# Reading a Helical Binder Against an AAA Domain

The target is an ATPase dynein-related AAA domain-containing protein from the Terrabacteria group; the sequence shown may be one domain of it. The binder is a helical miniprotein of 82 residues. Structures and binding outcomes alike are computed here; none has been measured.

Target sequence: MGGVPVLLWGDPGIGKSSLMRAVANARQARAEIVIGSVREPGDFAGLPLRTEQGMVMLPPRWATDLKPDDLLGLDEITTAPPAVQAALLGVVLDRKVGDHELPDGVQIVAAANPRACPEGGP

Starting binder sequence: SPPPPLLTKEEREELLKAAKDRKALKKVAKRLMREAAKEGNYHKGFAIIIAAGYVKLYAKGKISKKQALAAIDKADRILASQ

Predicted structure:
């Protein structure tokens, strides 16, 4: 029942994906990095499909490939459109992508962008 | 001087008050995110997602209220500084 987002911060010039992968490697698990600025709401809420039993929300392959204790990394979320952010809220709170429940122990982590300026300002 | 917080004390308390009811928490978080989006403040939108996650942990008894507020504040400071 884990899954609280953990905000990672790295030195300037260190890729956020590398930090997330290093954390996953320390756990002997995989990291699936999802980049919010290039994703659509359906990538998290699922895509609707009509069935004999009604509408289902089909999850993407990356979600169904996650295994217990894998790391789900969220990157570039501050540049993601509001609809994508709203869908991500559902993933964080419900631990579901579409109708697919995330396996137990999947850790959801988020990366902060490194500061671009050499000084400590924004 | 440090940038102002993305989430006010009042907004953090709204999320905490909704902690025990996941549907209520989601509803409060979505409303706050819509308000942030109207202002073009997508850093705040992300801060709300992270805060909601910590509030959920508090509701499950995994962390104390004090720990949740400290984690929310830390995430807020990091995101506000970007």
């Amino acid at each position: 029942m884990g899954g609280v987002p953990v905000l990672l911060w790295g030195d300037p010039g260190i890729g956020k994906s590398s930090l997330m992968r290093a954390v996953a490697n320390a756990r002997q698990a995989r990291a699936e990095i999802v980049i919010g600025s290039v994703r659509e709401p359906g990538d998290f809420a699922g895509l609707p499909l009509r069935t004999e039993q009604g509408m289902v929300m089909l999850p993407p392959r990356w979600a169904t490939d996650l295994k217990p204790d894998d790391l789900l990394g969220l990157d570039e979320i501050t540049t993601a459109p509001p609809a994508v952010q709203a869908a991500l809220l559902g993933v964080v709170l419900d631990r579901k992508v579409g109708d697919h429940e995330l396996p137990d122990g999947v850790q959801i982590v988020a990366a902060a962008n490194p500061r671009a300026c050499p000084e400590g300002g924004p | 001087s440090p940038p102002p917080p993305l989430l006010t004390k009042e907004e953090r308390e709204e999320l905490l008050k909704a902690a025990k009811d996941r549907k209520a928490l989601k509803k409060v978080a979505k409303r706050l995110m819509r308000e942030a989006a109207k202002e073009g403040n997508y850093h705040k939108g992300f801060a709300i997602i992270i805060a909601a996650g910590y509030v959920k942990l508090y509701a499950k008894g995994k962390i104390s209220k004090k720990q949740a507020l400290a984690a929310i504040d830390k995430a807020d400071r990091i995101l506000a500084s970007q």

The starting design lays two helices along the target helix that runs from Pro82 to Asp94. From the binder's second helix, Arg22 and Lys26 form salt bridges with target Asp94, while Ala29, Lys30 and Met33 lie against target Leu89. From its third helix, Phe46 reaches target Ile77, Thr78 and Ala110, and Ile49 covers Gln85, Leu89 and Val92. Ile78, on the fourth helix, touches target Leu7 and Trp9. This design is the first reference.

## The third helix over the target's loop and helix

F46Y, A52F and K60Q: a much worse binder, by prediction. In the reference, binder Phe46 packs against target Ile77, Thr78 and Ala110, Ala52 lies on Leu93, and Lys60 has no lasting contact. The model finds no reliable placement for the variant, so its new contacts cannot be read. One inference is that the hydroxyl of Tyr46 suits these largely apolar surroundings poorly. The reference stands.

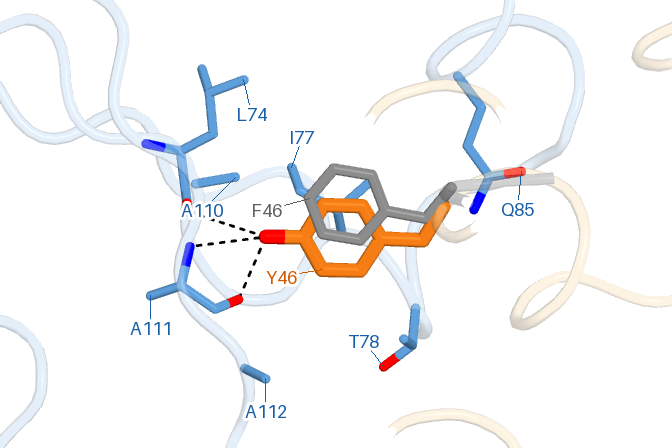
F46Y near target Ile77, Thr78 and Ala110, with the old side chain in gray, the new one in orange and the target's residues in blue. Throughout, dashed lines are the polar contacts of just the one model drawn; the discussion ignores those that don't recur across predictions.

Under I49W, K60I and S81M, predicted binding to the target is far worse. Binder Ile49 covers target Gln85, Leu89 and Val92; Ser81 only grazes Arg115, and Lys60 makes no steady contact. The variant's docking is too uncertain to interpret. Tryptophan is much larger than isoleucine and may not fit the space at position 49. The reference is unchanged.

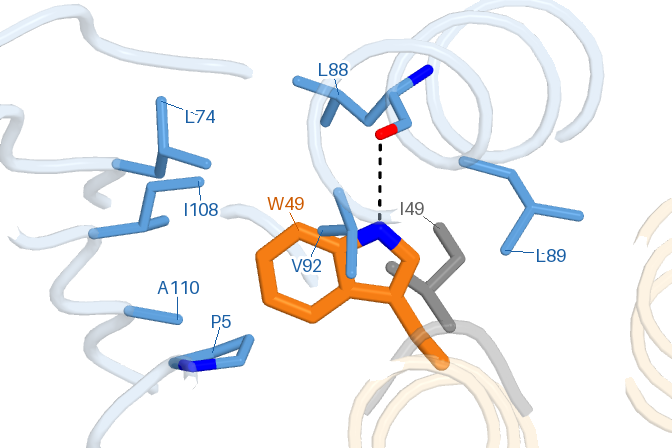
I49W beside target Leu88, Leu89 and Val92.

The next variant assessed combines F46Y, I49E and I78A, and its predicted binding is far weaker than that of the reference. Phe46 and Ile49 hold the contacts already described, and binder Ile78 packs on target Leu7 and Trp9. Again no trustworthy pose emerges. A plausible cost is the negative charge of Glu49 beside target Leu89 and Val92, though the three mutations cannot be separated. None is kept.

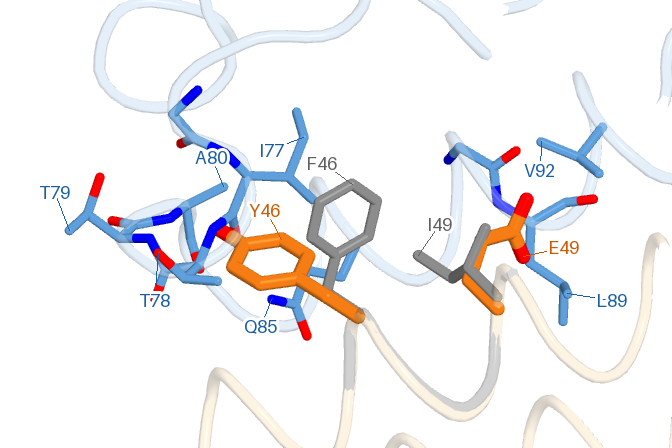
F46Y and I49E laid onto the earlier design's pose, near target Ile77, Thr78, Gln85 and Leu89.

Once F46E, I78Q and Q82E are adopted, the binder is predicted to bind the target more loosely. Here the contacts can be read. Glu46 still touches target Ile77 and Thr78 but gives up Ala110. Gln78 loses Leu7, keeps Trp9 and adds a hydrogen bond to it, while Glu82 gains contacts with Asn113. These polar gains do not rescue the variant, perhaps because a charge at position 46 sits badly in an apolar setting. The reference stays.

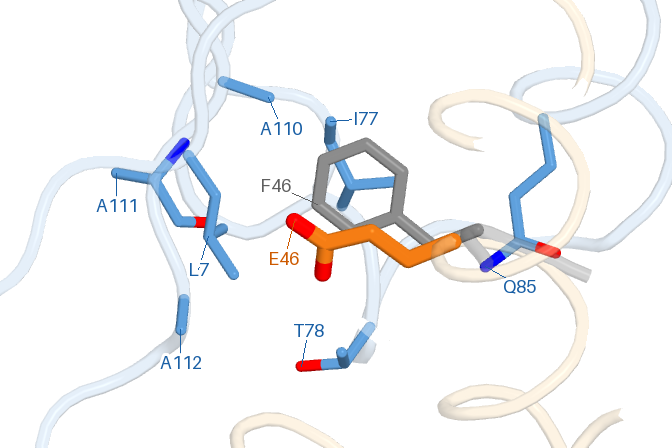
F46E near target Ile77, Thr78 and Ala110.

## The rim around Pro82, Gln85 and Arg115

Taken together, K30E, G45E and S81N appear to disfavor binding in the prediction. Binder Lys30 packs on target Leu89, whereas Glu30 hardly meets it. Glu45 gains packing on Pro82 and Gln85, where Gly45 made only slight contact; Asn81, like Ser81, merely brushes Arg115. Exchanging a positive for a negative charge at position 30 may contribute, but several contacts are gained and they leave the result largely unexplained. The reference is retained.

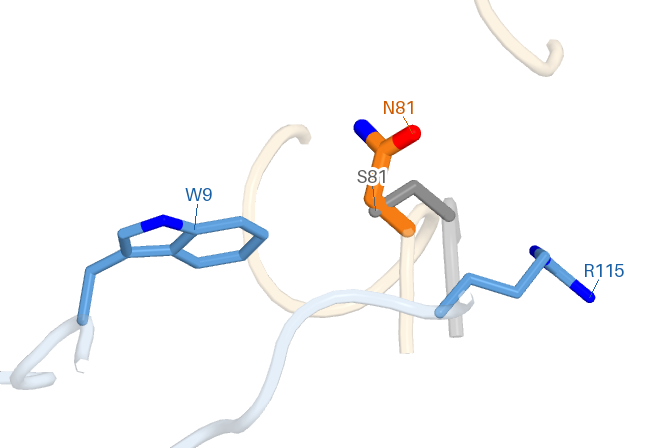
S81N near target Trp9 and Arg115.

Y42H, I63L and I78V: a far worse binder, as modelled. In the reference, Tyr42 packs on target Pro82 and its backbone hydrogen-bonds to Gln85. Ile78 rests on Leu7 and Trp9, and Ile63 has no stable contact. The variant's position on the target is not resolved with confidence, and the reference contacts alone do not show which mutation is responsible. All three are set aside.

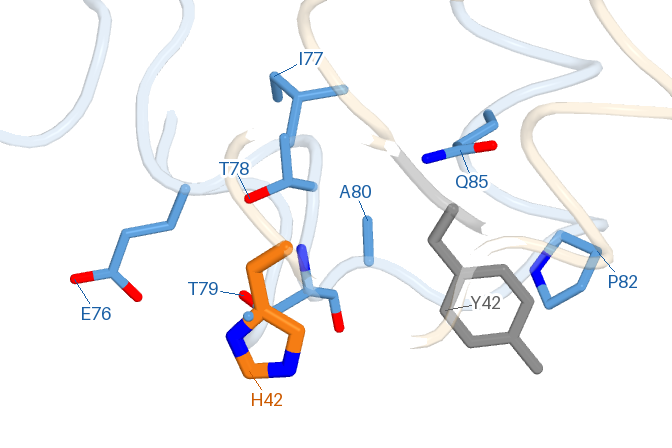
Y42H laid onto the earlier design's pose, near target Thr78, Pro82 and Gln85.

## Residues 30, 42 and 53, and the flanking helices

Under K30P, Y42G and G53M, predicted binding to the target is better. Pro30 packs on target Leu89 and now Leu93. Gly42 loses the packing on Pro82 but keeps its backbone hydrogen bond to Gln85. Met53 packs on Val6, Val92 and Ile108, which Gly53 could not cover. The gain comes despite the loss of the Arg22 salt bridge to Asp94. The long apolar side chain of Met53 is a likely contributor, though the set does not isolate it. All three mutations are carried forward in the new reference.

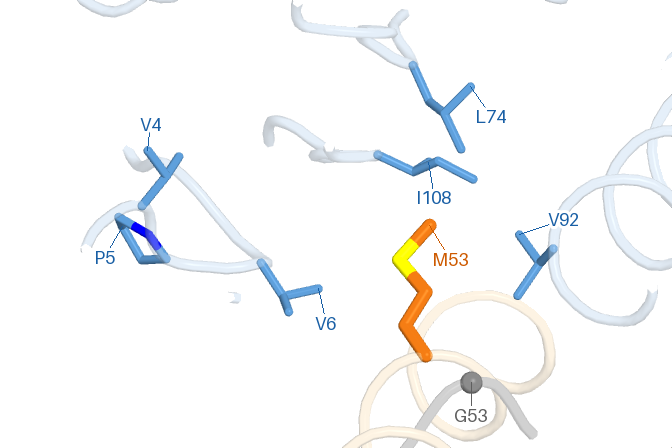
G53M near target Val6, Val92 and Ile108.

The variant assessed next carries L25M, A47L and I78E, and its predicted binding is stronger than that of the reference. Met25 keeps the contact with target Leu93, Leu47 touches nothing on the target, as Ala47 did, and Glu78 still packs on Trp9. The edited positions therefore explain little directly. Elsewhere, Arg22 regains its salt bridge with Asp94, a pairing of opposite charges that may help, and Met53 adds Val109. These mutations join the earlier three in the new reference.

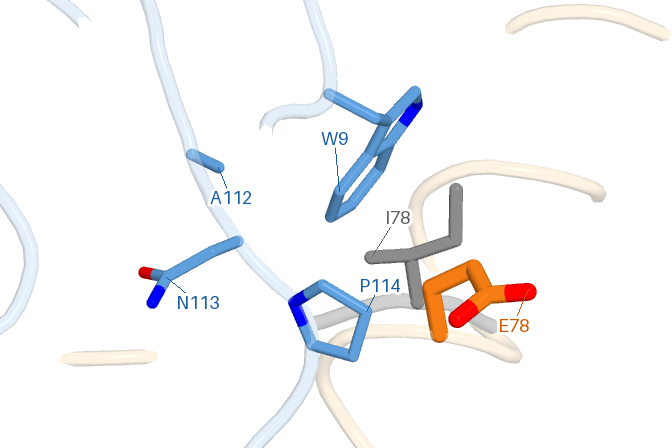
I78E near target Trp9, Ala112 and Pro114.

## The Gln85 corner and the helix face

Once G42Q, G45M and F46H are adopted, the binder is predicted to bind the target more loosely. Gln42 gains side-chain hydrogen bonds to target Thr78, Ala80 and Gln85, and Met45 packs on Pro82 and Gln85. His46 hydrogen-bonds to Thr78 but gives up Ala110 and Ala112. The added polar contacts do not compensate, possibly because histidine is more polar than the phenylalanine it replaces. The reference holds.

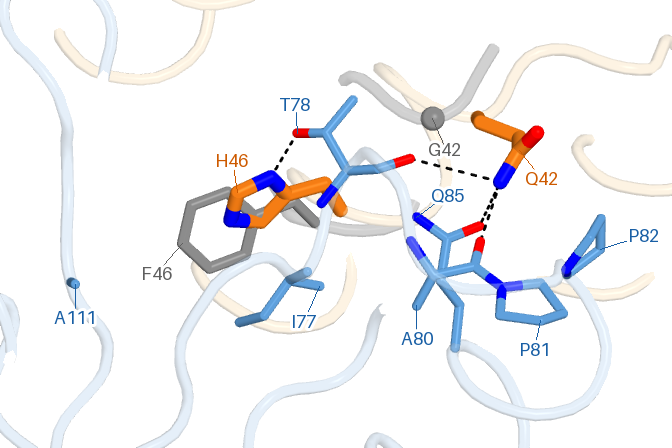
F46H and G42Q near target Ile77, Thr78, Ala80 and Gln85.

Taken together, G45I, A52Q and K56R appear to disfavor binding strongly, by prediction. Gly45 lies lightly near target Gln85, and Ala52 near Leu89, Val92 and Leu93. Lys56 packs on Val92 and hydrogen-bonds to the backbone of Val92 and Leu93. The model cannot place the variant dependably. Larger side chains at positions 45 and 52 may crowd a close contact. None is adopted.

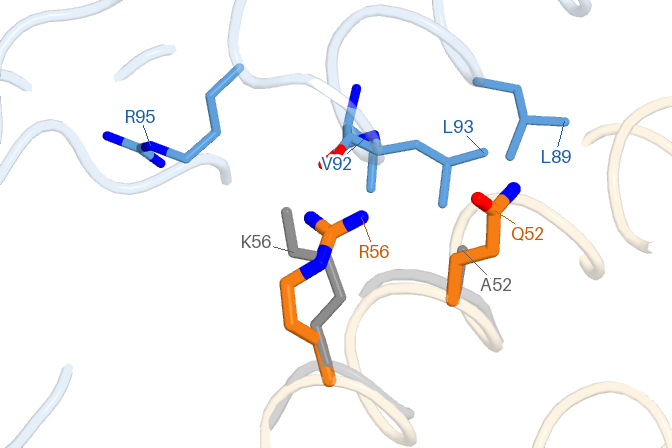
K56R and A52Q laid onto the earlier design's pose, near target Leu89, Val92 and Leu93.

I49V, L57A and Q82H: a worse binder, by prediction. Val49 keeps target Leu89 but loses Gln85, and Ala57 gives up the packing that Leu57 had on Val6. His82 loses a faint contact with Arg115. Both smaller apolar side chains cover less of the target, which may explain the decline. The reference remains.

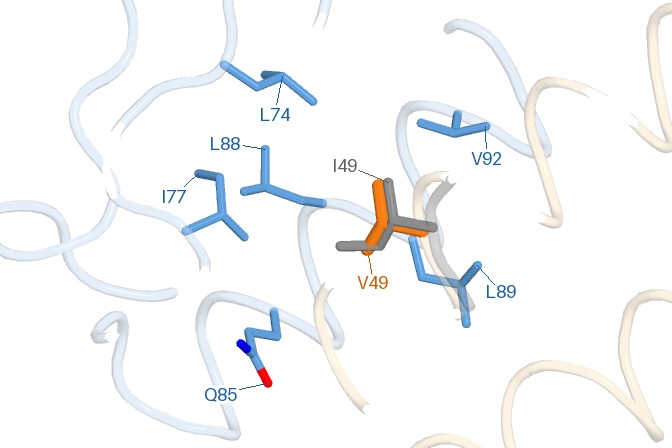
I49V near target Gln85, Leu89 and Val92.

Under A37R, I48S and S81A, predicted binding to the target is far worse. Ala37 sits lightly by target Pro82, Ile48 packs on Leu89, and Ser81 scarcely reaches Arg115. The computed complex is too unsure to supply new contacts. A long, charged arginine in place of small Ala37 is one possible cause. The reference is kept.

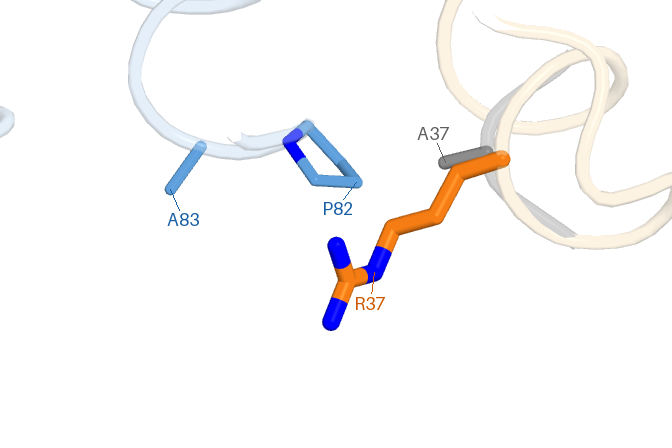
A37R laid onto the earlier design's pose, near target Pro82 and Ala83.

## Residue 53 and its neighbors

The variant now assessed joins I48V, M53E and L79F, and its predicted binding is far weaker than that of the reference. Met53 packs on target Val6, Val92, Ile108 and Val109, Ile48 on Leu89, and Leu79 lies faintly near Thr78. No firm pose is obtained. A negative charge at position 53, among these apolar residues, is a reasonable suspect. All three are discarded.

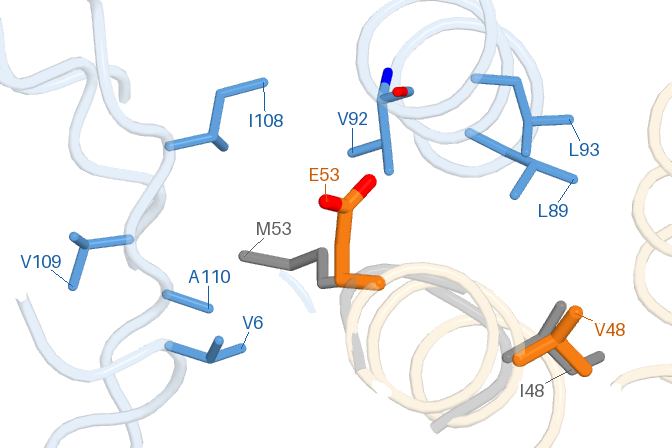
M53E and I48V laid onto the earlier design's pose, near target Val6, Leu89, Val92 and Ile108.

Once G42H, H43R and M53N are adopted, the binder is predicted to bind the target much more loosely. Gly42 offers a backbone hydrogen bond to target Gln85, His43 packs on Thr78, and Met53 holds its four apolar contacts. How the variant would sit is left unclear. Asn53 is shorter and more polar than methionine, which may cost packing there. The reference stands.

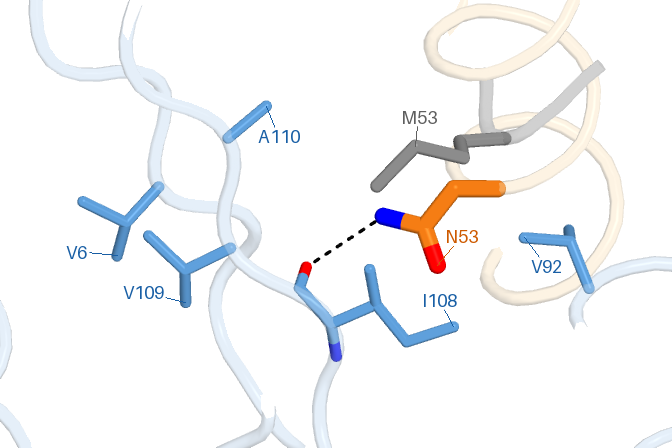
M53N near target Val6, Val92, Ile108 and Val109.

Taken together, A52M, A75F and Q82D appear to disfavor binding in the prediction. Met52 gains packing on target Leu89 and Leu93, but Met25 loses Leu93, Pro30 loses Leu89 and Met53 loses Val6. Phe75 and Asp82 make no steady contact. The larger side chain at position 52 may displace its neighbors, winning contacts at their expense. The reference is unchanged.

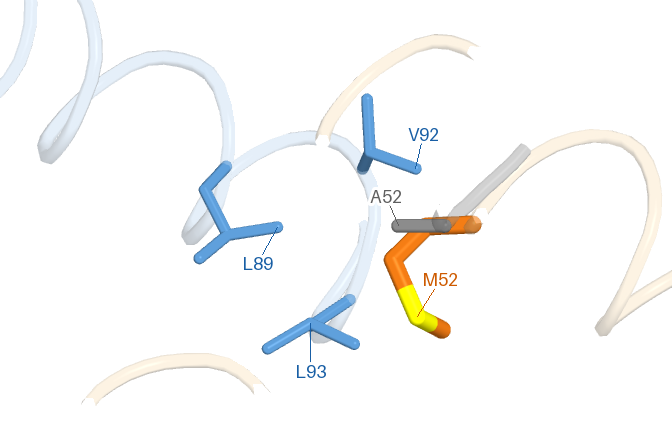
A52M near target Leu89, Val92 and Leu93.

## The contacts with Leu89

P3V, T8S and P30K: a far worse binder, by prediction. Pro3 and Thr8 have no steady contact with the target, while Pro30 packs on Leu89. The variant yields no dependable pose. Restoring a charged lysine at position 30 may be unfavorable beside leucine, but the other two mutations cannot be excluded. The reference stays.

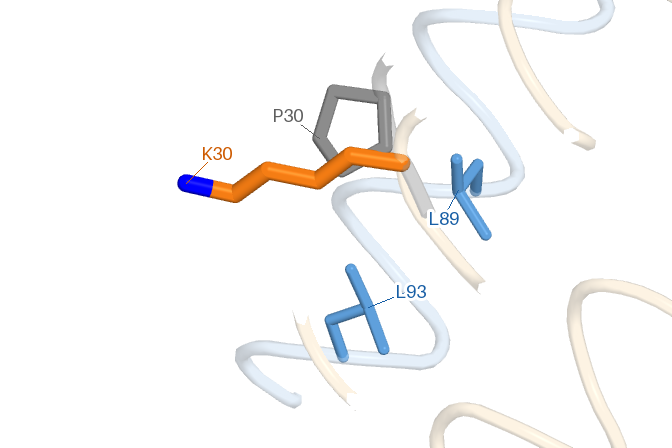
P30K laid onto the earlier design's pose, near target Leu89 and Leu93.

Under P30Y, I48W and Q82D, predicted binding to the target is far worse. Pro30 and Ile48 both pack on target Leu89, and Gln82 barely meets Arg115. The variant's placement is again unreliable. Two bulky aromatic side chains may be too large for the space beside Leu89. These mutations are not carried forward.

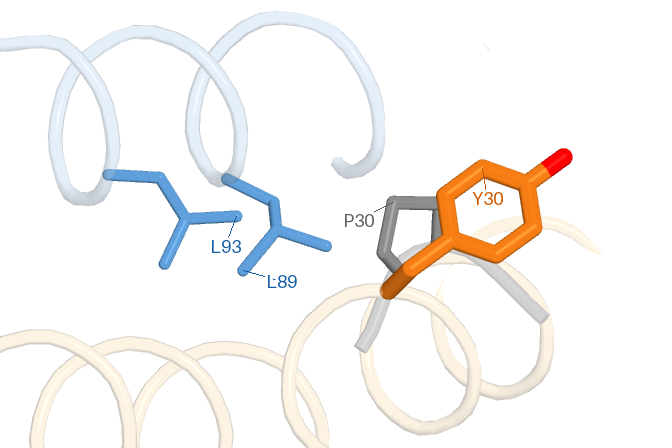
P30Y laid onto the earlier design's pose, near target Leu89 and Leu93.

The overall best is therefore the design that carries L25M, K30P, Y42G, A47L, G53M and I78E. Its predicted binding is far better than that of the starting design, and its modelled interface is confident.

Final binder sequence: SPPPPLLTKEEREELLKAAKDRKAMKKVAPRLMREAAKEGNGHKGFLIIIAAMYVKLYAKGKISKKQALAAIDKADRELASQ

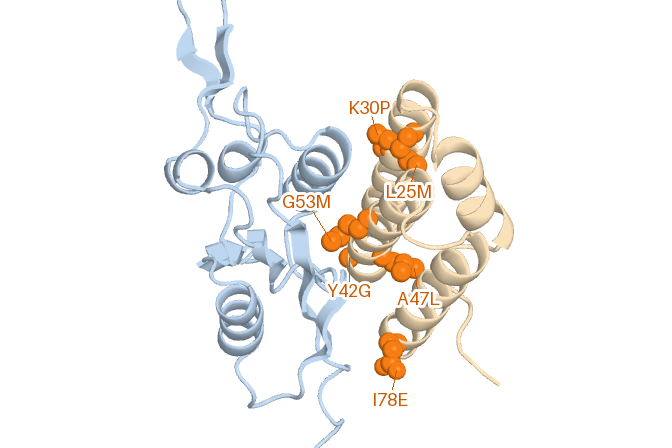
The whole final complex, with the target in pale blue, the binder in pale orange and the side chains that differ from the start as orange spheres.

## What this target wants from a binder

The predictions favor an apolar third helix. Phe46 suits the surface formed by target Ile77, Thr78, Ala110 and Ala112; sets bringing Tyr, Glu or His there all lose. Ile49 serves Gln85 and Leu89, and sets with Trp, Glu or Val do worse. Met53 reaches Val6, Val92, Ile108 and Val109; it arrives in a winning set, and sets replacing it with Glu or Asn fall far behind.

Beside Leu89, the predictions favor Pro30 over Lys, Glu or Tyr, and Ile48 over Val, Ser or Trp. At position 42, glycine keeps a backbone hydrogen bond to Gln85, and the sets that replace it lose. Position 25 accepts Met against Leu93, and position 78 accepts Glu beside Trp9. Arg22 and Lys26 pair with Asp94, and Lys56 with the backbone of Val92 and Leu93; of these three, only Lys56 was varied, in a losing set.

What to avoid is polarity or charge at positions 46 and 53, and added bulk at positions 37, 45 and 52. New hydrogen bonds or contacts do not by themselves bring a better prediction. Because the mutations were always made in sets, each of these lessons is a lean, not a proof.